The starting design was an antibody Fv modelled against a largely helical face of proteasome assembly chaperone 4 from Chaetothyriales.

Target sequence: MEPSFEPVHISFPLPKHPHLNFHAHLTCYGNCTMVHLTTTDIGEPEGSVPPLGSFVYAMPDMRNDRSVISTALSTSGSSIDYATRMAKILARKMRQPVYVGCSMNFAGTTPEEEMEGLTVAVEQIMQRWNQKEP

Starting design: VH: QITLKESGPTLVKPTQTLTLTCTVSGFSVTLLEVHWIRQPPGKALEWLGVIWGDGTTNYNAAFMSRLTITKDNSKNQVVLTMNNMDPVDTATYYCARLELLLESRLYWGQGTLVTVSS VL: DIQMTQSPSSLSASVGDRVTITCKASQDIHVDLAWYQQKPGKAPKLLIYDSSKRATGVPDRFSGSGYGTDFTFTISSLQPEDIATYFCQQFENLRLTFGQGTKLEIK

Computed backbone of the complex, before any changes:
């Protein structure tokens, strides 16, 4: 059996900021998963490279399924909080190690609007995760 | 605030088709999923199915031959259609959303009782 | 699909009593279990999530424990307002399943 390394791309506009698109790239390596979260603005040039964001590793505690440990691998401003939160949730839900890169930019949004975006991201990632073999 | 509200007929005759509408506010059905769940009087809750933001559906195998879940994105509504109703299908029908980020909770609609009788 | 077997189906107890309800999952769901309270004519209310964590605003007398397949819900000192049906719900996967429910009555 040969593992697939092709990324799954999830994209959606923020409901209250339709000029701002949320992106998640999901790559499953069998025993671990990589997720990169970013945003784009329709005012940005096409082909723009997202900035390098925060990068967090998280894994379930093998001795206690109720807990997740995480370690920041690279820190970039406020995106470290988003990356850490996402990494812990996804590691728990997927029950395996997860790497989360996060370069999201929510300038002009409220904390509630940011949480709406993260909520949608988690749920769409988990939909793909639960259906990764069509 | 997330709210879901079920609407539709409260009485259906056997063999007829039930159509229920879930009107959603507080999130977009183009982005997030909506579940349908029912509870026959005095009995356990039964999950019927889910429609995802992209329009993909998953159904409980016990109902999938007669169950269809669709949505109207422009009205932010999700529609349950169940064919060939029988008196055993008498139940309170709920639409719901499962939130995964914080308390991993279902947000429930108020529910609507559908009675199937001659 | 994951089957949830809940017991007892009904329970009668006095105010101040300790009440215990159990759920068993047909396969490992780790800690992905919630407990709900449902009063007649109302939608269910979340009490416990992640097996043991109290939802916001839920009194300390409500608690949960367990992991894997065996889960327990406890009311430490039953109050008159706790008359309701209680049920468990798994969310290990997104094909939701529910316990049969336990109808709790006061003697």
């Amino acid at each position: 059996m040969e593992p697939s390394f092709e990324p799954v791309h999830i994209s959606f506009p923020l409901p209250k900021h339709p000029h701002l698109n949320f992106h998640a790239h999901l790559t499953c390596y069998g025993n671990c998963t990589m997720v990169h979260l970013t945003t784009t603005d329709i005012g940005e040039p096409e082909g723009s490279v997202p900035p390098l964001g925060s990068f967090v590793y998280a894994m379930p505690d093998m001795r206690n399924d109720r807990s997740v440990i995480s370690t920041a691998l690279s820190t970039s401003g406020s995106s470290i909080d988003y990356a850490t939160r996402m990494a812990k949730i996804l590691a728990r839900k997927m029950r395996q190690p997860v790497y989360v890169g996060c370069s999201m930019n929510f300038a002009g949004t409220t904390p509630e609007e940011e949480m709406e975006g993260l909520t949608v991201a988690v749920e769409q990632i988990m939909q793909r995760w639960n259906q990764k073999e069509p | 605030q997330i709210t879901l509200k079920e609407s539709g007929p409260t009485l259906v005759k056997p063999t007829q088709t039930l159509t229920l509408t879930c009107t959603v506010s507080g999130f977009s059905v183009t982005l997030l999923e909506v579940h349908w769940i029912r509870q026959p009087p005095g009995k356990a809750l039964e999950w019927l199915g889910v429609i995802w933001g992209d329009g993909t559906t998953n159904y409980n195998a016990a109902f999938m031959s007669r169950l269809t879940i669709t949505k109207d994105n422009s009205k932010n509504q999700v529609v349950l259609t169940m064919n060939n109703m029988d008196p055993v299908d008498t139940a309170t029908y709920y639409c719901a959303r499962l939130e995964l980020l914080l308390e991993s909770r279902l947000y429930w609609g108020q529910g609507t009782l559908v009675t199937v009788s001659s | 699909d994951i089957q949830m077997t809940q017991s007892p189906s009904s329970l009668s107890a006095s105010v101040g009593d300790r009440v215990t309800i159990t759920c068993k999952a047909s396969q490992d769901i780790h800690v992905d279990l919630a407990w709900y309270q449902q009063k007649p004519g109302k939608a269910p209310k979340l009490l416990i999530y992640d097996s043991s964590k109290r939802a916001t605003g839920v009194p300390d007398r409500f608690s949960g424990s367990g992991y894997g397949t065996d889960f327990t819900f406890t009311i430490s000192s039953l109050q008159p307002e706790d008359i309701a049906t209680y049920f468990c719900q798994q969310f290990e996967n997104l094909r939701l399943t529910f316990g049969q429910g336990t109808k709790l009555e006061i003697k």

All structures described here, and all gains, losses and neutral effects, were computational estimates rather than measurements. Residues are numbered sequentially along each chain, not by an antibody scheme.

Heavy-chain Leu31, Leu32, Leu100 and Leu101 lay along the target helix that carries Met115, Val120 and Met126. On that helix, Glu123 formed a salt bridge with heavy-chain Arg97 and sat near heavy-chain Glu33 and Glu99. The light chain faced a basic patch made of target Arg66, Arg92 and Arg95. Each candidate was built on, and compared with, the best design so far, called the working design.

The first candidate changed light-chain His30 to Tyr in CDR-L1, where the histidine had rested against target Arg95 and hydrogen-bonded to it. With this change, the predicted interaction was greatly reinforced, and the candidate became the working design. The tyrosine packed against target Asp65, Arg92 and Arg95 and hydrogen-bonded to the Asp65 backbone. Its larger ring probably covered the arginines better while extending a hydroxyl to the neighbouring loop.

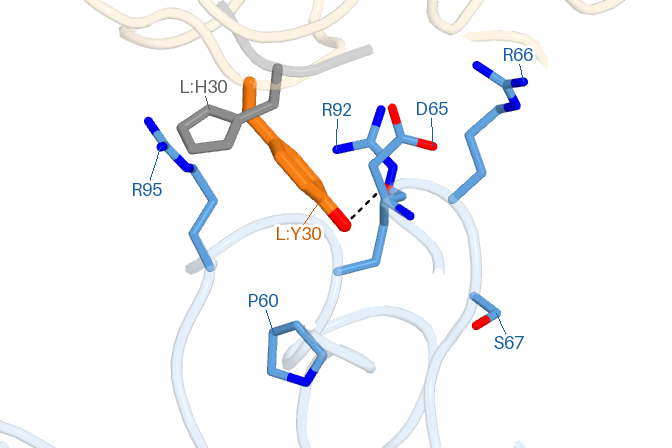
Light-chain His30 to Tyr near target Asp65, Arg92 and Arg95, with the old side chain gray, the new one orange and target residues blue. Here and below, any dashes link polar atoms that lie close in one sampled model; only those that persist from model to model count as bonds in the text.

Heavy-chain Glu33, the CDR-H1 acid beside target Glu123, was next changed to Arg. This likely left complex formation unaffected and was not kept. The arginine formed a salt bridge and a backbone hydrogen bond with target Glu123, but heavy-chain Leu100 lost its own backbone bond to that residue. The cost of accommodating a long side chain may have offset the better charge match.

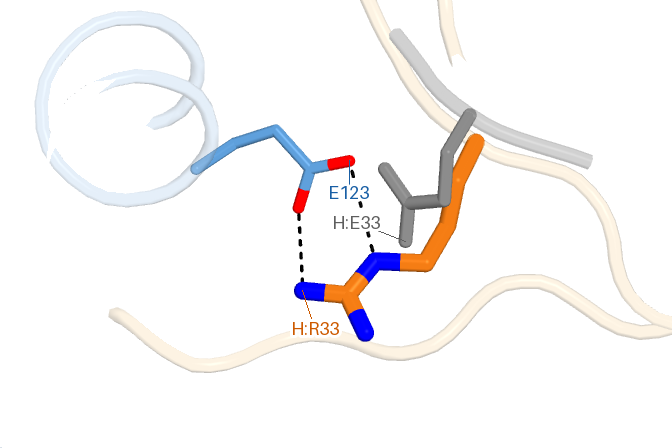
Heavy-chain Glu33 to Arg beside target Glu123.

In the same loop, heavy-chain Leu31, which packed against target Phe12 and Val120, was changed to Ile. In the modelled complex, this seemed highly unfavorable to binding, so leucine stayed. Isoleucine kept the backbone hydrogen bond to target Gln124 but leaned on that residue instead of the hydrophobic pair. Branching closer to the backbone probably gave it the wrong shape for this patch.

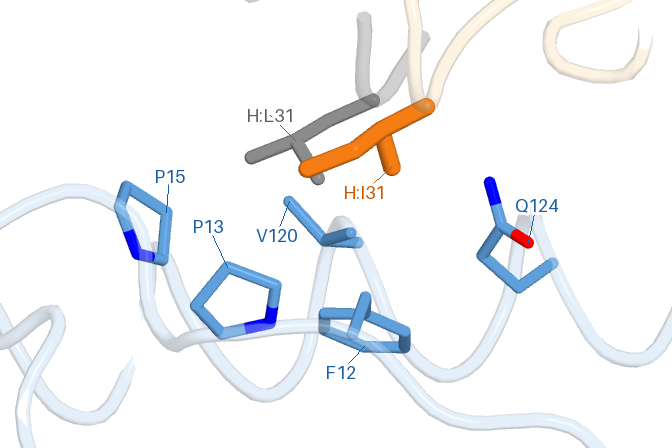
Heavy-chain Leu31 to Ile among target Phe12, Val120 and Gln124.

Another candidate changed heavy-chain Leu101 to His in CDR-H3, where the leucine touched target Met115, Thr119 and Val122. The target was predicted to find this a far looser partner, and it was set aside. The histidine could not be placed reliably, so no specific contacts explained the result. A rigid, polar ring may be poorly suited to this mostly nonpolar site.

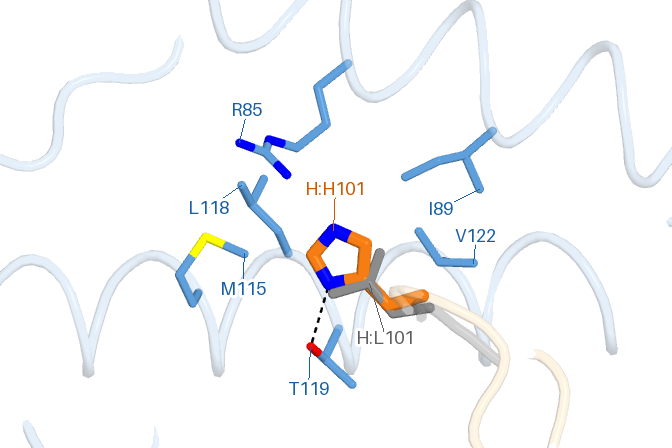
Heavy-chain Leu101 to His near target Ile89, Met115, Thr119 and Val122.

In CDR-L3, light-chain Glu92, which formed a salt bridge with target Arg95, was changed to Tyr. This candidate had higher predicted affinity than the working design and replaced it. The tyrosine lay against target Arg95 and made a backbone hydrogen bond to it, while that arginine gained a salt bridge with light-chain Asp32 and lost one with light-chain Asp28. With another acid available to pair the charge, an aromatic face was apparently more useful here.

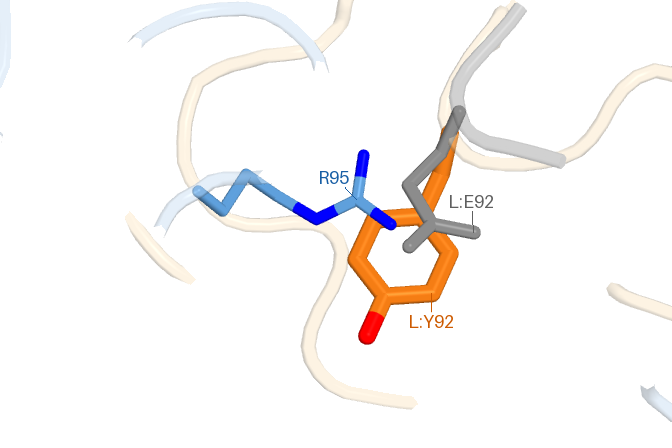
Light-chain Glu92 to Tyr beside target Arg95.

Light-chain Val31 in CDR-L1, which only grazed target Asp65, Arg66 and Arg92, was then changed to Gly. The candidate was computed to underperform the working design and was dropped. Glycine made only marginal contact with target Arg95, and neighbouring light-chain Tyr30 lost its packing and hydrogen bond with target Asp65. The valine may have served mainly to hold the loop in shape.

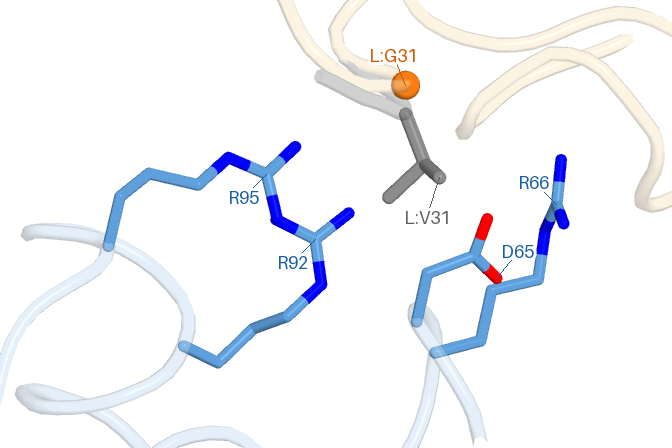
Light-chain Val31 to Gly near target Asp65, Arg66, Arg92 and Arg95.

Changing heavy-chain Glu99 to Asp shortened the CDR-H3 acid that lay near target Glu123. The modelled interaction was undisturbed by the change, and glutamate was retained. Aspartate still placed a negative charge near the same target residue, which probably explained the similar result.

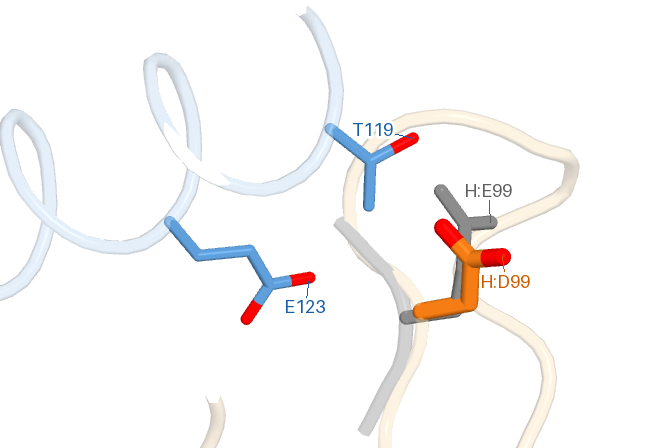
Heavy-chain Glu99 to Asp near target Thr119 and Glu123.

The next candidate changed light-chain Tyr30 to Gly, removing the side chain that touched target Asp65, Arg92 and Arg95. This was predicted to disfavor complex formation strongly, and tyrosine remained. Glycine scarcely reached target Arg95, the binder shifted, and light-chain Gly66 and Tyr92 lost their backbone hydrogen bonds to the target. The order of tyrosine, then histidine or glycine, suggested that a large ring here helped seat the light chain.

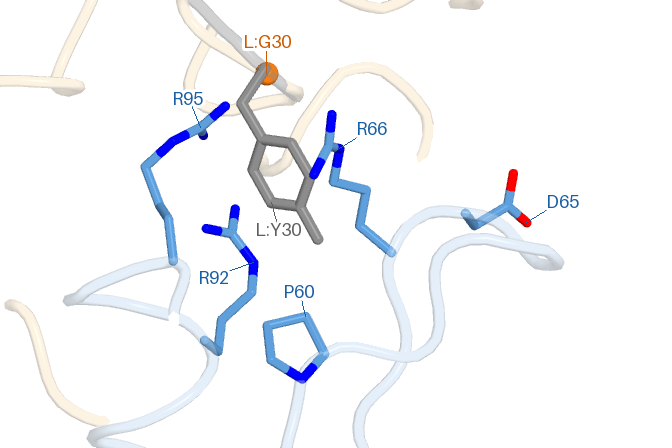
Light-chain Tyr30 to Gly near target Asp65, Arg92 and Arg95.

Heavy-chain Leu101, now in contact with target Ile89, Met115, Thr119 and Val122, was changed to Met. Placed in the working design, this seemed inconsequential for predicted binding and was not adopted. Methionine preserved those contacts and also reached target Leu118. Taken with the histidine result, this suggested that the site accepted nonpolar chains of roughly leucine's size.

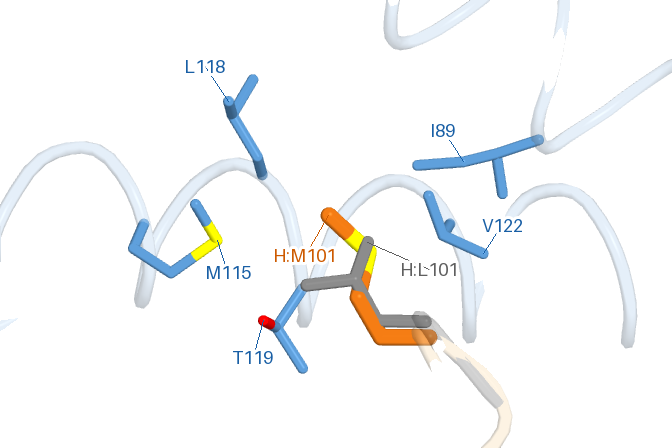
Heavy-chain Leu101 to Met among target Ile89, Met115, Leu118, Thr119 and Val122.

The adjacent heavy-chain Leu100 was changed to Tyr. The leucine had packed against target Glu123 and Met126, with backbone hydrogen bonds to target Lys93 and Glu123. With tyrosine engineered in, the binder was expected to be a much looser partner, and the change was rejected. The ring touched target Lys93, Val122 and Met126, but the contacts with Glu123 disappeared, as did the packing of heavy-chain Leu32 on that residue. Its bulk probably disturbed the close fit against the helix.

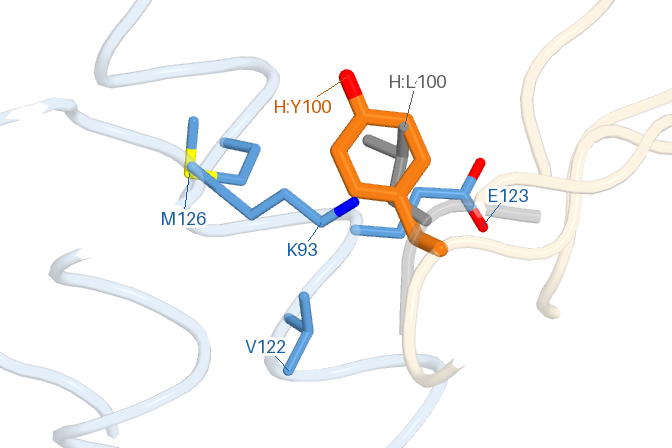
Heavy-chain Leu100 to Tyr among target Lys93, Val122, Glu123 and Met126.

In CDR-L2, light-chain Ser52, which touched and hydrogen-bonded to target Arg66, was changed to Glu. Predicted affinity was similar to that of the working design, which kept its serine. The glutamate formed a salt bridge with target Arg66, and light-chain Val31, Asp50 and Ser51 also gained contacts with it. Pairing with this loop arginine may have repaid little more than the cost of displacing water and restricting its motion.

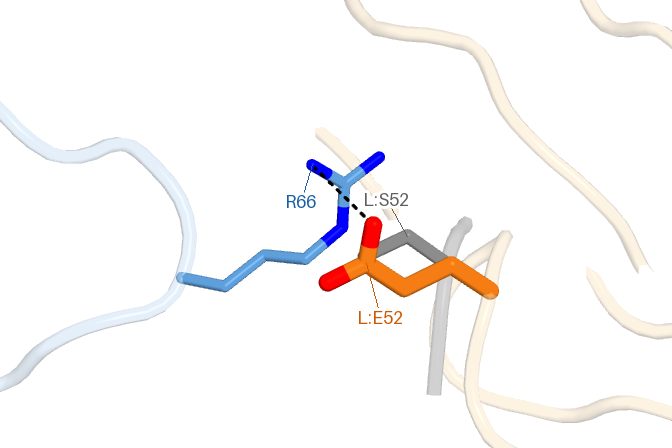
Light-chain Ser52 to Glu beside target Arg66.

Heavy-chain Glu33, still close to the like charge of target Glu123, was changed to Gly. This candidate outperformed the working design in the predictions and was carried forward. Glycine made a backbone hydrogen bond to target Glu123, while heavy-chain Leu100 lost its own. Heavy-chain Trp52 also settled against that glutamate, and light-chain Leu94 against target Met126. Arginine had likewise removed the repulsion and made the backbone bond without a net gain, so glycine probably helped by doing so without adding bulk.

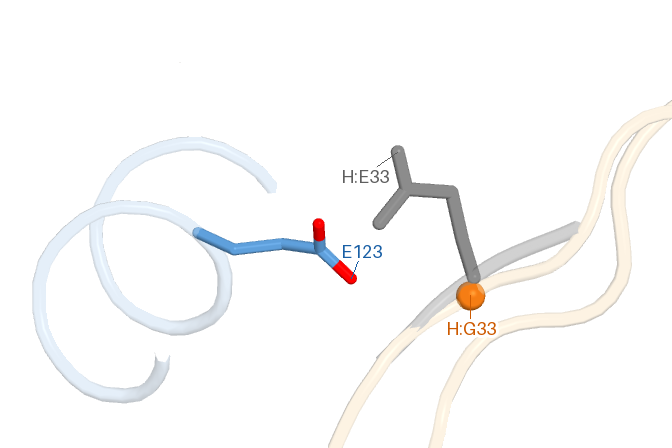
Heavy-chain Glu33 to Gly beside target Glu123.

Light-chain Asn93 in CDR-L3, which brushed target Asn130, was changed to His. The change undermined the predicted interaction and was discarded. Histidine found no stable contact with the target, and heavy-chain Leu101 lost its packing against target Ile89 and Val122. The local contacts did not explain how the effect reached the other chain.

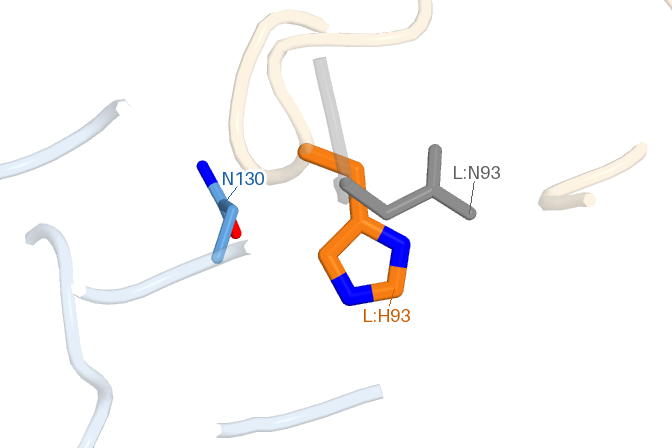
Light-chain Asn93 to His near target Asn130.

Light-chain Asp50, which formed a salt bridge from CDR-L2 to target Arg92, was changed to Pro. According to the model, this likely disfavored complex formation, so aspartate was kept. Proline only skimmed target Arg66 and Arg92, and light-chain Leu94 came away from target Met126. Loss of the charge pair was the simplest explanation, although proline may also have strained the loop.

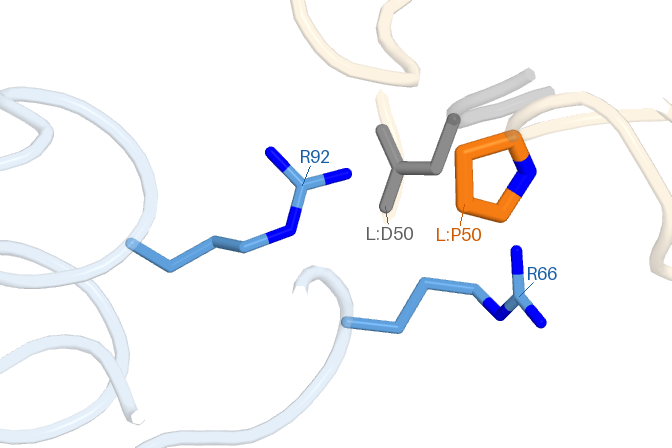
Light-chain Asp50 to Pro near target Arg66 and Arg92.

The best design overall combined light-chain His30 to Tyr, light-chain Glu92 to Tyr and heavy-chain Glu33 to Gly. It was predicted to bind far better than the starting design, and its interface was modelled with confidence.

Final design: VH: QITLKESGPTLVKPTQTLTLTCTVSGFSVTLLGVHWIRQPPGKALEWLGVIWGDGTTNYNAAFMSRLTITKDNSKNQVVLTMNNMDPVDTATYYCARLELLLESRLYWGQGTLVTVSS VL: DIQMTQSPSSLSASVGDRVTITCKASQDIYVDLAWYQQKPGKAPKLLIYDSSKRATGVPDRFSGSGYGTDFTFTISSLQPEDIATYFCQQFYNLRLTFGQGTKLEIK

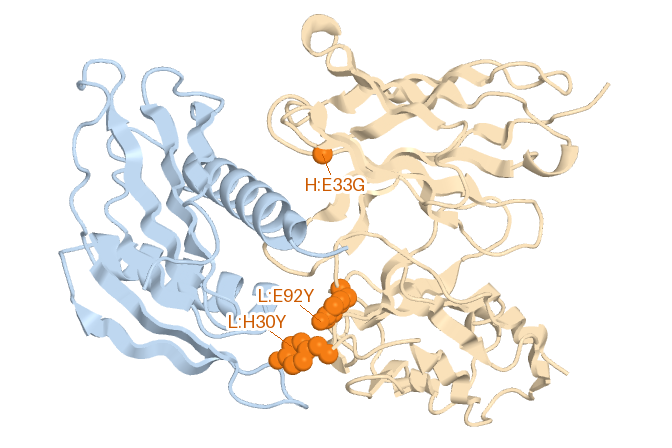
The whole final complex, with the target pale blue, the binder pale orange and the side chains that differ from the start shown as orange spheres.

On the target's hydrophobic surface, the predictions favored closely fitting aliphatic side chains: heavy-chain Leu31 against target Phe12 and Val120, heavy-chain Leu100 against target Met126, and leucine or methionine at heavy-chain position 101 among target Ile89, Met115, Thr119 and Val122. They strongly disfavored isoleucine, tyrosine and histidine at those respective positions. Around target Glu123, they favored glycine at heavy-chain position 33 over a long side chain of either charge, with heavy-chain Arg97 supplying the salt bridge.

At target Arg92 and Arg95, the predictions favored tyrosines at light-chain positions 30 and 92, alongside salt bridges from light-chain Asp32 and Asp50. They argued against glycine at light-chain position 30 or 31, proline at 50 and histidine at 93, even where the original residue had little direct contact. New salt bridges alone brought no predicted gain, and the preferred binder combined leucines on the helix, room around its glutamate, and aromatic rings backed by acids at the arginines.